Side-chain swaps in a nanobody against CbpM

The surface this nanobody covers on the chaperone modulatory protein CbpM, from Rhodospirillales, is mostly helical. It runs from the N-terminal segment and its adjoining loop, across a central helix of small, hydrophobic and charged residues, to a later helix. All structures and binding effects described here come from computation, and none has been measured.

Target sequence: MDRNDMDQHGARWRTEEVLATCRRVSSAQLTVWVERHWLRPRHEGTGFVFSAADMARLELICDLREDLALDDEAMPVVLSLLDTVYGLRRRLRVLAEAIGDLPPEARYLLQDELRKREEKEE

Starting nanobody: QWQLVESGGGLVQAGGSLRLSCTASGFTISTFAMGWYRQTAGNEREWVAFITVRGTTFYADSVKGRFTISRDNAKNTVYLQMNSLKPEDTAVYYCAAFDRFYPGNDHWGQGTPVTVSS

Co-folded model of the target and the binder:
């Protein structure tokens, strides 16, 4: 089963529910953030449906604005950097899983070579 | 490897209580929003409860006032306290983690069965 299918079937919030529960965002702010693609809820029927991941992202945006005073020009830069870091971490996770599937001797040789390359860079 | 492992399920009489636990390994839950879901055979999965990184909680109408979600980041664990259980709460309960930084980086547990007998 696709991970997105489980999220779609599990939890979803309409805009009214988001605003009623998450008091750190106004209707106007939420509209602007969706228009700027800082949040990417699904468009269903006459409005938006927010997933659990969307709610987690919403809280992050609120925290960045309030705790770090991040302004509107900086926000897309920070969010873009986070996406880049995720892409890199995902690629490393896939590689680590593939290495874990190798025979032990091949895994030891590869790990030893990786250690040598890390020492050389220092 | 990133994993979520649920525990604490079992058989309980109607009106009773259970506490489910979900412990993460391979990642820390401190930057993840966490949720509980449930599914009966032949039906769609139903959302039950959700807790954000900062601890704001949300509940499905069917469990409000009876269930409480909480998190302990130091133990890398999220809990679901289920009180006043009803036969309709019978389901397999799943834990899920939703990355606050990277939308779409979600993790799911394999589930723990809960049976509430009348």
């Amino acid at each position: 089963m696709d991970r997105n299918d489980m999220d779609q079937h599990g939890a979803r919030w309409r805009t009214e529910e988001v605003l009623a529960t998450c008091r750190r965002v106004s209707s106007a702010q939420l509209t602007v953030w969706v228009e700027r693609h800082w949040l990417r809820p699904r468009h269903e029927g006459t409005g938006f449906v927010f997933s659990a991941a969307d709610m987690a992202r919403l809280e992050l945006i609120c925290d960045l604005r309030e705790d770090l005073a991040l302004d509107d020009e900086a926000m897309p830069v920070v969010l873009s950097l986070l996406d880049t870091v995720y892409g890199l971490r995902r690629r490393l996770r896939v590689l680590a899983e593939a290495i874990g599937d190798l025979p032990p001797e091949a895994r030891y040789l590869l790990q030893d070579e990786l250690r040598k390359r890390e020492e050389k860079e220092e | 490897q990133w994993q979520l492992v649920e525990s604490g399920g079992g058989l309980v009489q109607a009106g009773g209580s259970l506490r489910l636990s979900c412990t993460a390994s391979g990642f820390t839950i401190s930057t993840f929003a966490m949720g509980w879901y449930r599914q009966t055979a032949g039906n769609e999965r139903e959302w039950v409860a959700f807790i954000t990184v900062r601890g704001t909680t949300f509940y499905a109408d069917s469990v409000k006032g009876r269930f409480t979600i909480s998190r302990d980041n130091a133990k890398n664990t999220v809990y679901l306290q289920m009180n006043s259980l009803k036969p309709e709460d019978t389901a397999v309960y799943y834990c899920a983690a939703f990355d606050r930084f990277y939308p779409g980086n979600d993790h799911w547990g394999q589930g723990t069965p809960v049976t509430v007998s009348s």

Numbering is sequential along each chain, with no antibody scheme applied. At the start, the nanobody's W47, F50 and F58 gather around target W13. Its CDR2 loop and R100 of CDR3 engage target E59 and D63, while F101 and Y102 reach target L82. Each design is made from the running best and compared with it.

The first design, Y102→R + N105→G in CDR3, is predicted to be damaging. The tyrosine lies against target L82, V85 and Y86, and the asparagine also touches Y86. With both replaced, the nanobody cannot be placed reliably, so there are no new contacts to read, and neither swap can be blamed alone.

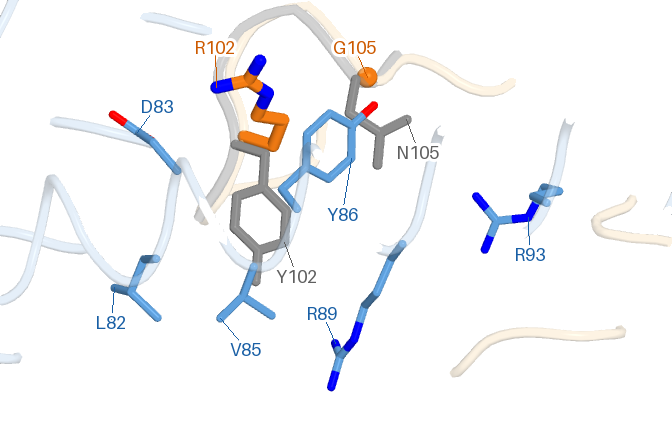
Y102→R + N105→G near target L82, V85 and Y86, with old side chains gray, new ones orange and target residues blue. In every panel, a dashed line is a polar contact in that particular model; the text goes by what most predictions agree on, which may be fewer bonds.

F98→I, in CDR3, is predicted to be tolerated, with no clear change. Isoleucine rests on target A52 just as phenylalanine does, suggesting that this contact needs no aromatic ring. Other contacts shift, including loss of the salt bridge from binder R100 to target E59. The starting sequence remains the running best.

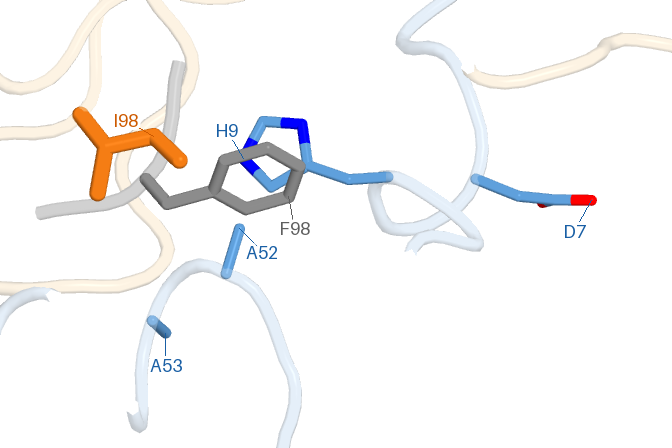
F98→I beside target A52 and A53.

In CDR2, T52→N is expected to be damaging. Threonine sits against target E59 and hydrogen bonds to it, whereas the asparagine variant has no dependable bound model. Asparagine can also donate hydrogen bonds, so the shape and reach of threonine may be what matters.

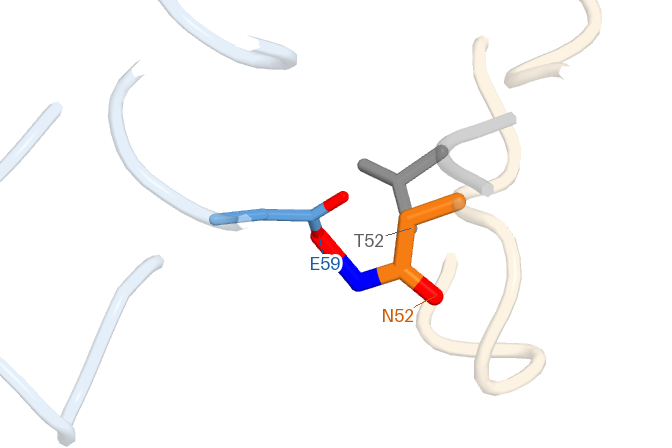
T52→N next to target E59.

Y102→D is predicted to be advantageous and becomes the running best. Aspartate gives up the ring's contacts with target L82 and V85, stays against Y86 and forms a salt bridge with R90. Binder F101 now touches target Y86, while binder P103 and N105 lose their packing. The charge pair probably outweighs the hydrophobic contact surrendered.

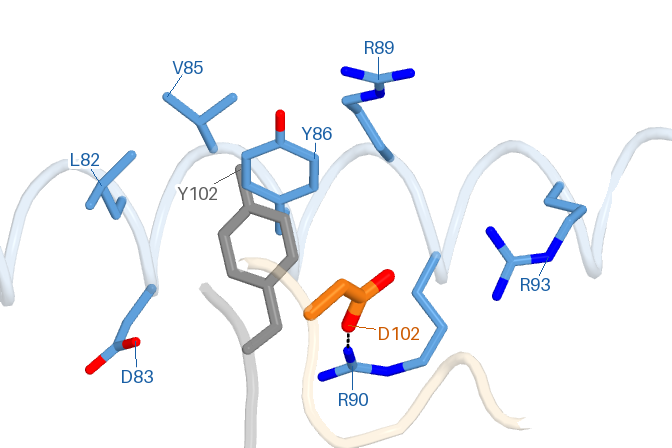
Y102→D among target L82, V85, Y86 and R90.

For F50→I in CDR2, the prediction is severely damaging. Phenylalanine spans target W13, A52 and M55, and with isoleucine no convincing complex emerges. A smaller, branched side chain presumably cannot cover this hydrophobic patch as the flat ring does.

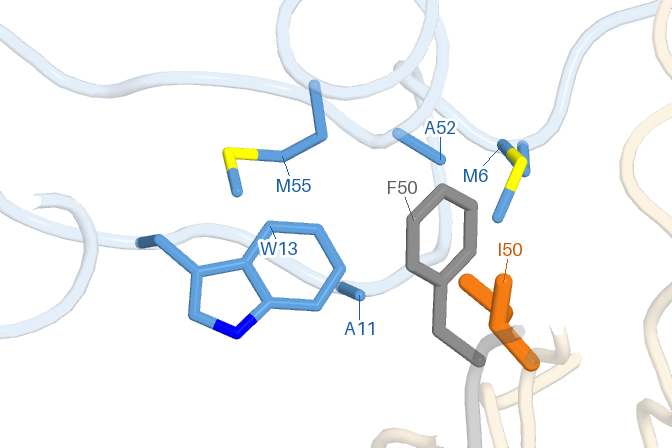
F50→I with target W13, A52 and M55.

D102→F is computed to be damaging. The ring lies along target L82, V85, Y86 and R89, and binder G104 and N105 pick up target Y86 as F101 loses it. The salt bridge to target R90 is gone, however, and the added packing apparently does not repay it.

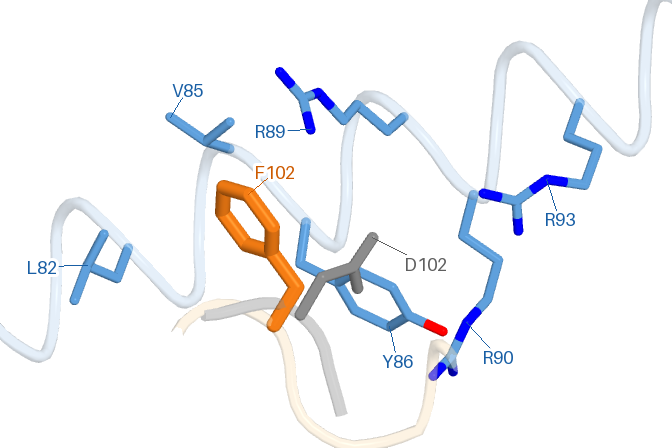
D102→F alongside target L82, V85, Y86, R89 and R90.

T52→K is predicted to be severely damaging. A lysine near target E59 looks attractive by charge, but it removes threonine's hydrogen bond and leaves the binding geometry uncertain. Together with the asparagine result, this suggests a closely fitted site for a short hydroxyl side chain.

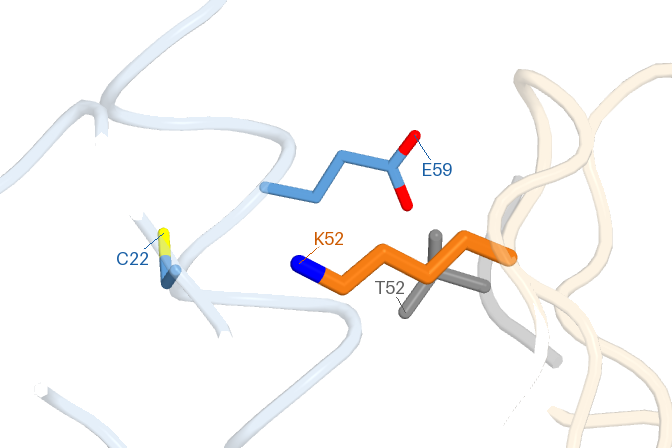
T52→K near target C22 and E59.

The pair F58→M + D106→E, in CDR2 and CDR3, is predicted to be advantageous, and both swaps are carried forward. Methionine touches the same target residues as phenylalanine, W13, T21 and M55, and neither acid at 106 has a steady partner in this comparison. The contacts do not explain the gain or show which swap provides it.

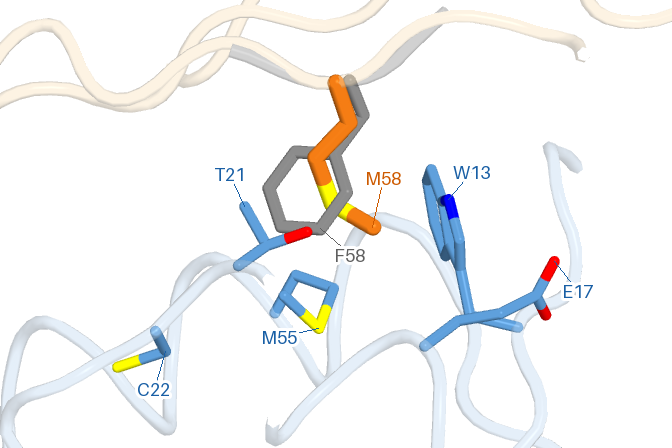
F58→M against target W13, T21 and M55.

Combining T56→R + D102→Y is expected to be severely damaging. Threonine, in CDR2, only grazes target T21 and E59, while aspartate pairs with target R90, and the variant has no trustworthy placement. Losing the salt bridge plausibly contributes, but the arginine's share cannot be separated out.

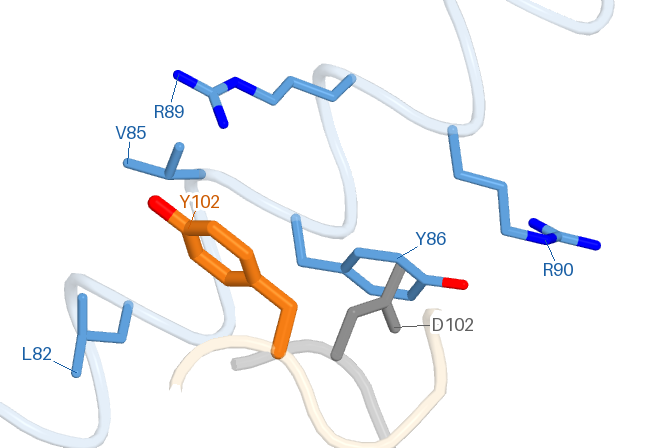
D102→Y near target Y86, R89 and R90.

V53→Q, in CDR2, is also severely damaging in the prediction. Valine hydrogen bonds to target E59 through its backbone, which glutamine could do in principle, yet no reliable complex is found. That contact does not explain the result, though the branched valine may help hold the loop in shape.

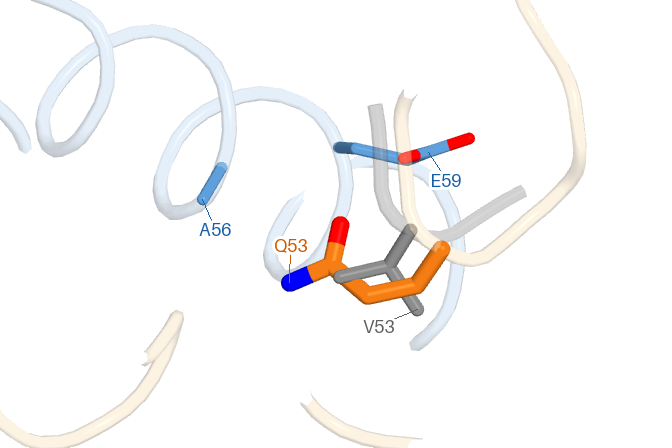
V53→Q beside target A56 and E59.

In CDR3, P103→Y is predicted to be advantageous and joins the running best. Proline only brushes target A53. Tyrosine settles against target L39, R40, A53 and R57, and hydrogen bonds to D54 and the backbone of R40. Although binder R100 loses contact with target A56, the ring seems to fill an underused site, with its hydroxyl anchoring the far end.

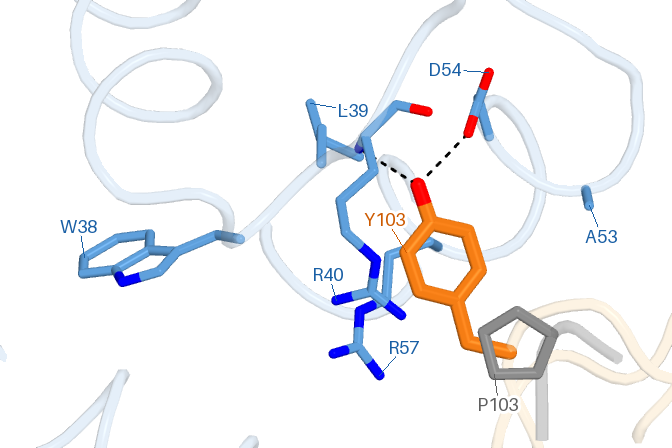
P103→Y among target L39, R40, A53, D54 and R57.

T56→V is modelled as tolerated, making no real difference, and the running best keeps threonine. Both side chains only skim target T21 and E59, so exchanging a hydroxyl for a methyl probably has little to disturb.

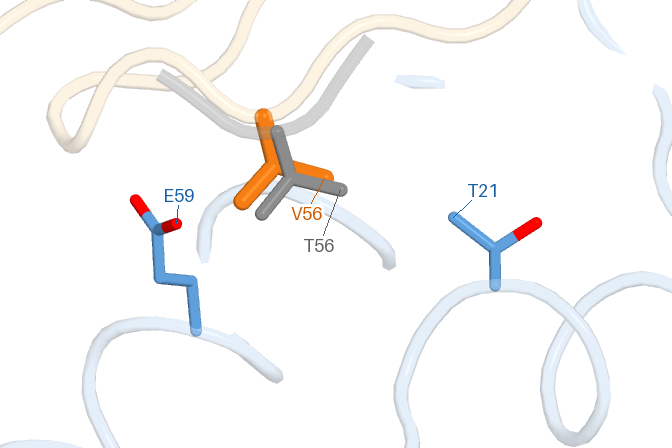
T56→V near target T21 and E59.

With Y103→L, the predicted effect is severely damaging. Leucine retains only the contact with target R57, losing tyrosine's hydrogen bonds and its packing against target L39, R40 and A53. Hydrophobicity alone appears insufficient in this partly polar site.

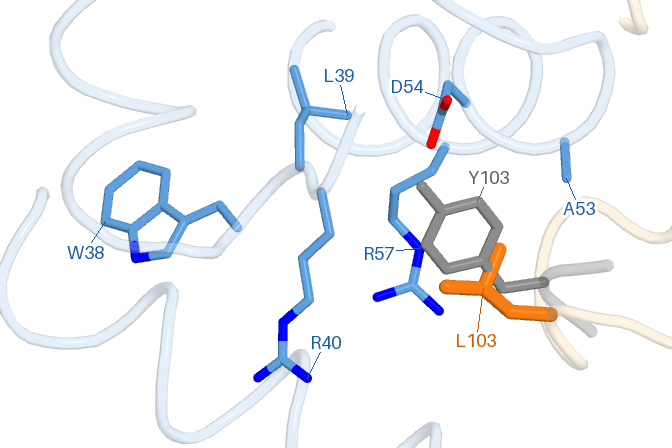
Y103→L with target L39, R40, D54 and R57.

Y103→R is predicted to be damaging. Arginine forms a salt bridge with target D54 and lies against R57, but that brings like charges together, and tyrosine's contacts with the target loop at L39 and R40 disappear. The new charge pair may offer only partial compensation.

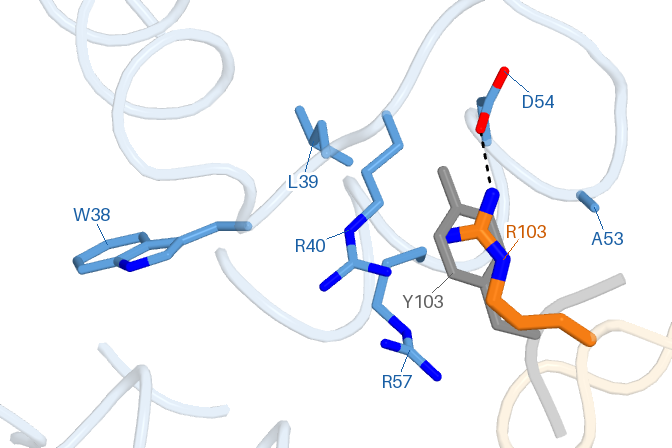
Y103→R near target R40, D54 and R57.

D102→R is computed to be severely damaging. Arginine still touches target Y86 and also lies against R90, but it puts a positive charge where aspartate makes a salt bridge. Since neutral phenylalanine costs less, repulsion probably adds to the loss of attraction.

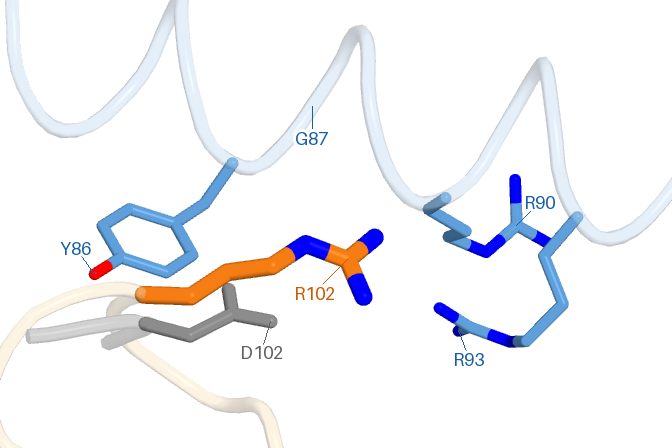
D102→R beside target Y86 and R90.

R100→Y, in CDR3, is predicted to be tolerated, with no net gain, and is not kept. Arginine makes salt bridges with target E59 and D63 and touches L60. Tyrosine lies against the same residues and hydrogen bonds to D63, while binder V53 replaces R54 in packing against target E59. Packing and a neutral hydrogen bond seem able to stand in for the charge pairs.

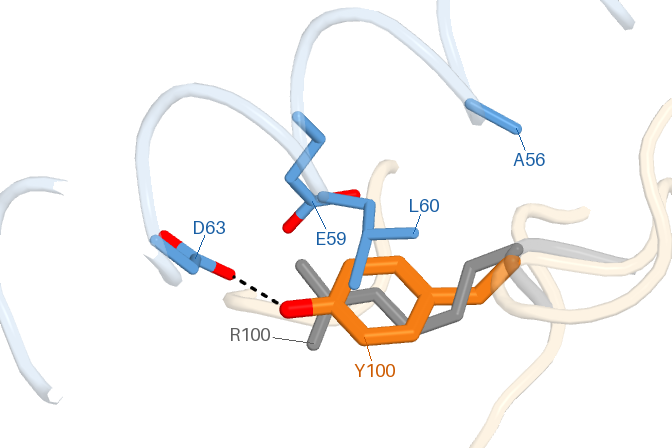
R100→Y over target E59, L60 and D63.

Together, D102→L + Y103→N are expected to be severely damaging. The nanobody shifts on the target, bringing leucine against target R40, R57 and D83 and leaving asparagine just within reach of R90. Aspartate's salt bridge and tyrosine's hydrogen bonds vanish together, which may free the loop to move, though the separate costs are unknown.

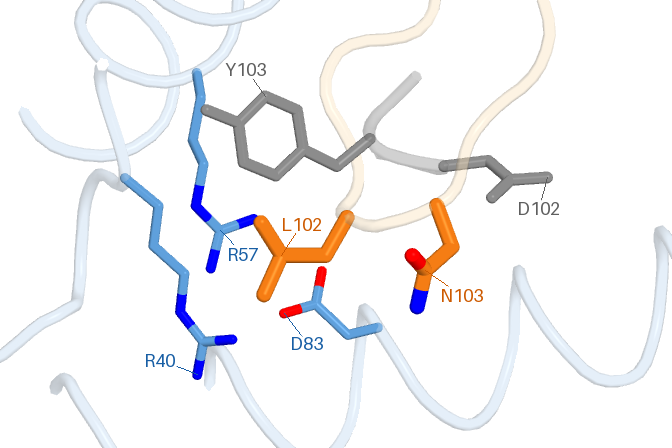
D102→L + Y103→N near target R40, R57 and D83, with the old binder laid onto the new pose.

Y103→Q is predicted to be damaging. Glutamine keeps contact with target R57 but reproduces neither tyrosine's hydrogen bonds to target R40 and D54 nor its broader packing. A flexible polar side chain seems a poor substitute for a hydroxyl held out on a rigid ring.

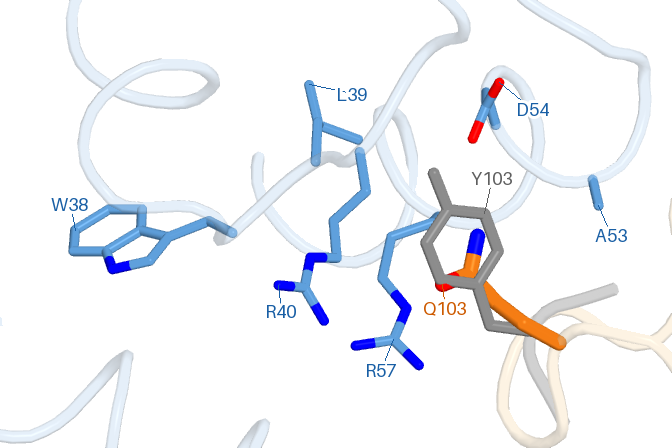
Y103→Q with target R40, A53, D54 and R57.

The best design overall carries F58→M + Y102→D + P103→Y + D106→E. Against the start, this combination is predicted to be strongly advantageous, and its interface is modelled with confidence.

Final nanobody: QWQLVESGGGLVQAGGSLRLSCTASGFTISTFAMGWYRQTAGNEREWVAFITVRGTTMYADSVKGRFTISRDNAKNTVYLQMNSLKPEDTAVYYCAAFDRFDYGNEHWGQGTPVTVSS

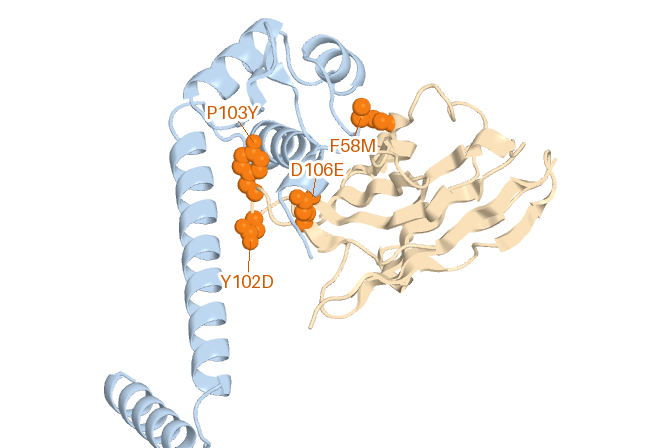
The whole final complex, with the target pale blue, the binder pale orange and side chains that differ from the start as orange spheres.

Against CbpM, the predictions favor a CDR3 with aspartate at 102, facing target R90, and tyrosine at 103, reaching between the target's R40 loop and D54. In CDR2 they favor phenylalanine at 50 on the hydrophobic patch around target W13, with threonine at 52 and valine at 53 beside target E59. Methionine at 58 and glutamate at 106 are supported only as a pair. Binder W47 on target W13, R54 on target D63 and D67, and F101 on target L60, L82 and Y86 also carry the modelled interface, although no swap tests them.

The predictions leave room in the binder for isoleucine at 98, valine at 56 and tyrosine at 100. They argue against a hydrophobic ring or especially a positive charge at 102, against leucine, arginine or glutamine in place of Y103, against trading the ring at 50 for isoleucine, and against longer polar side chains at 52 and 53.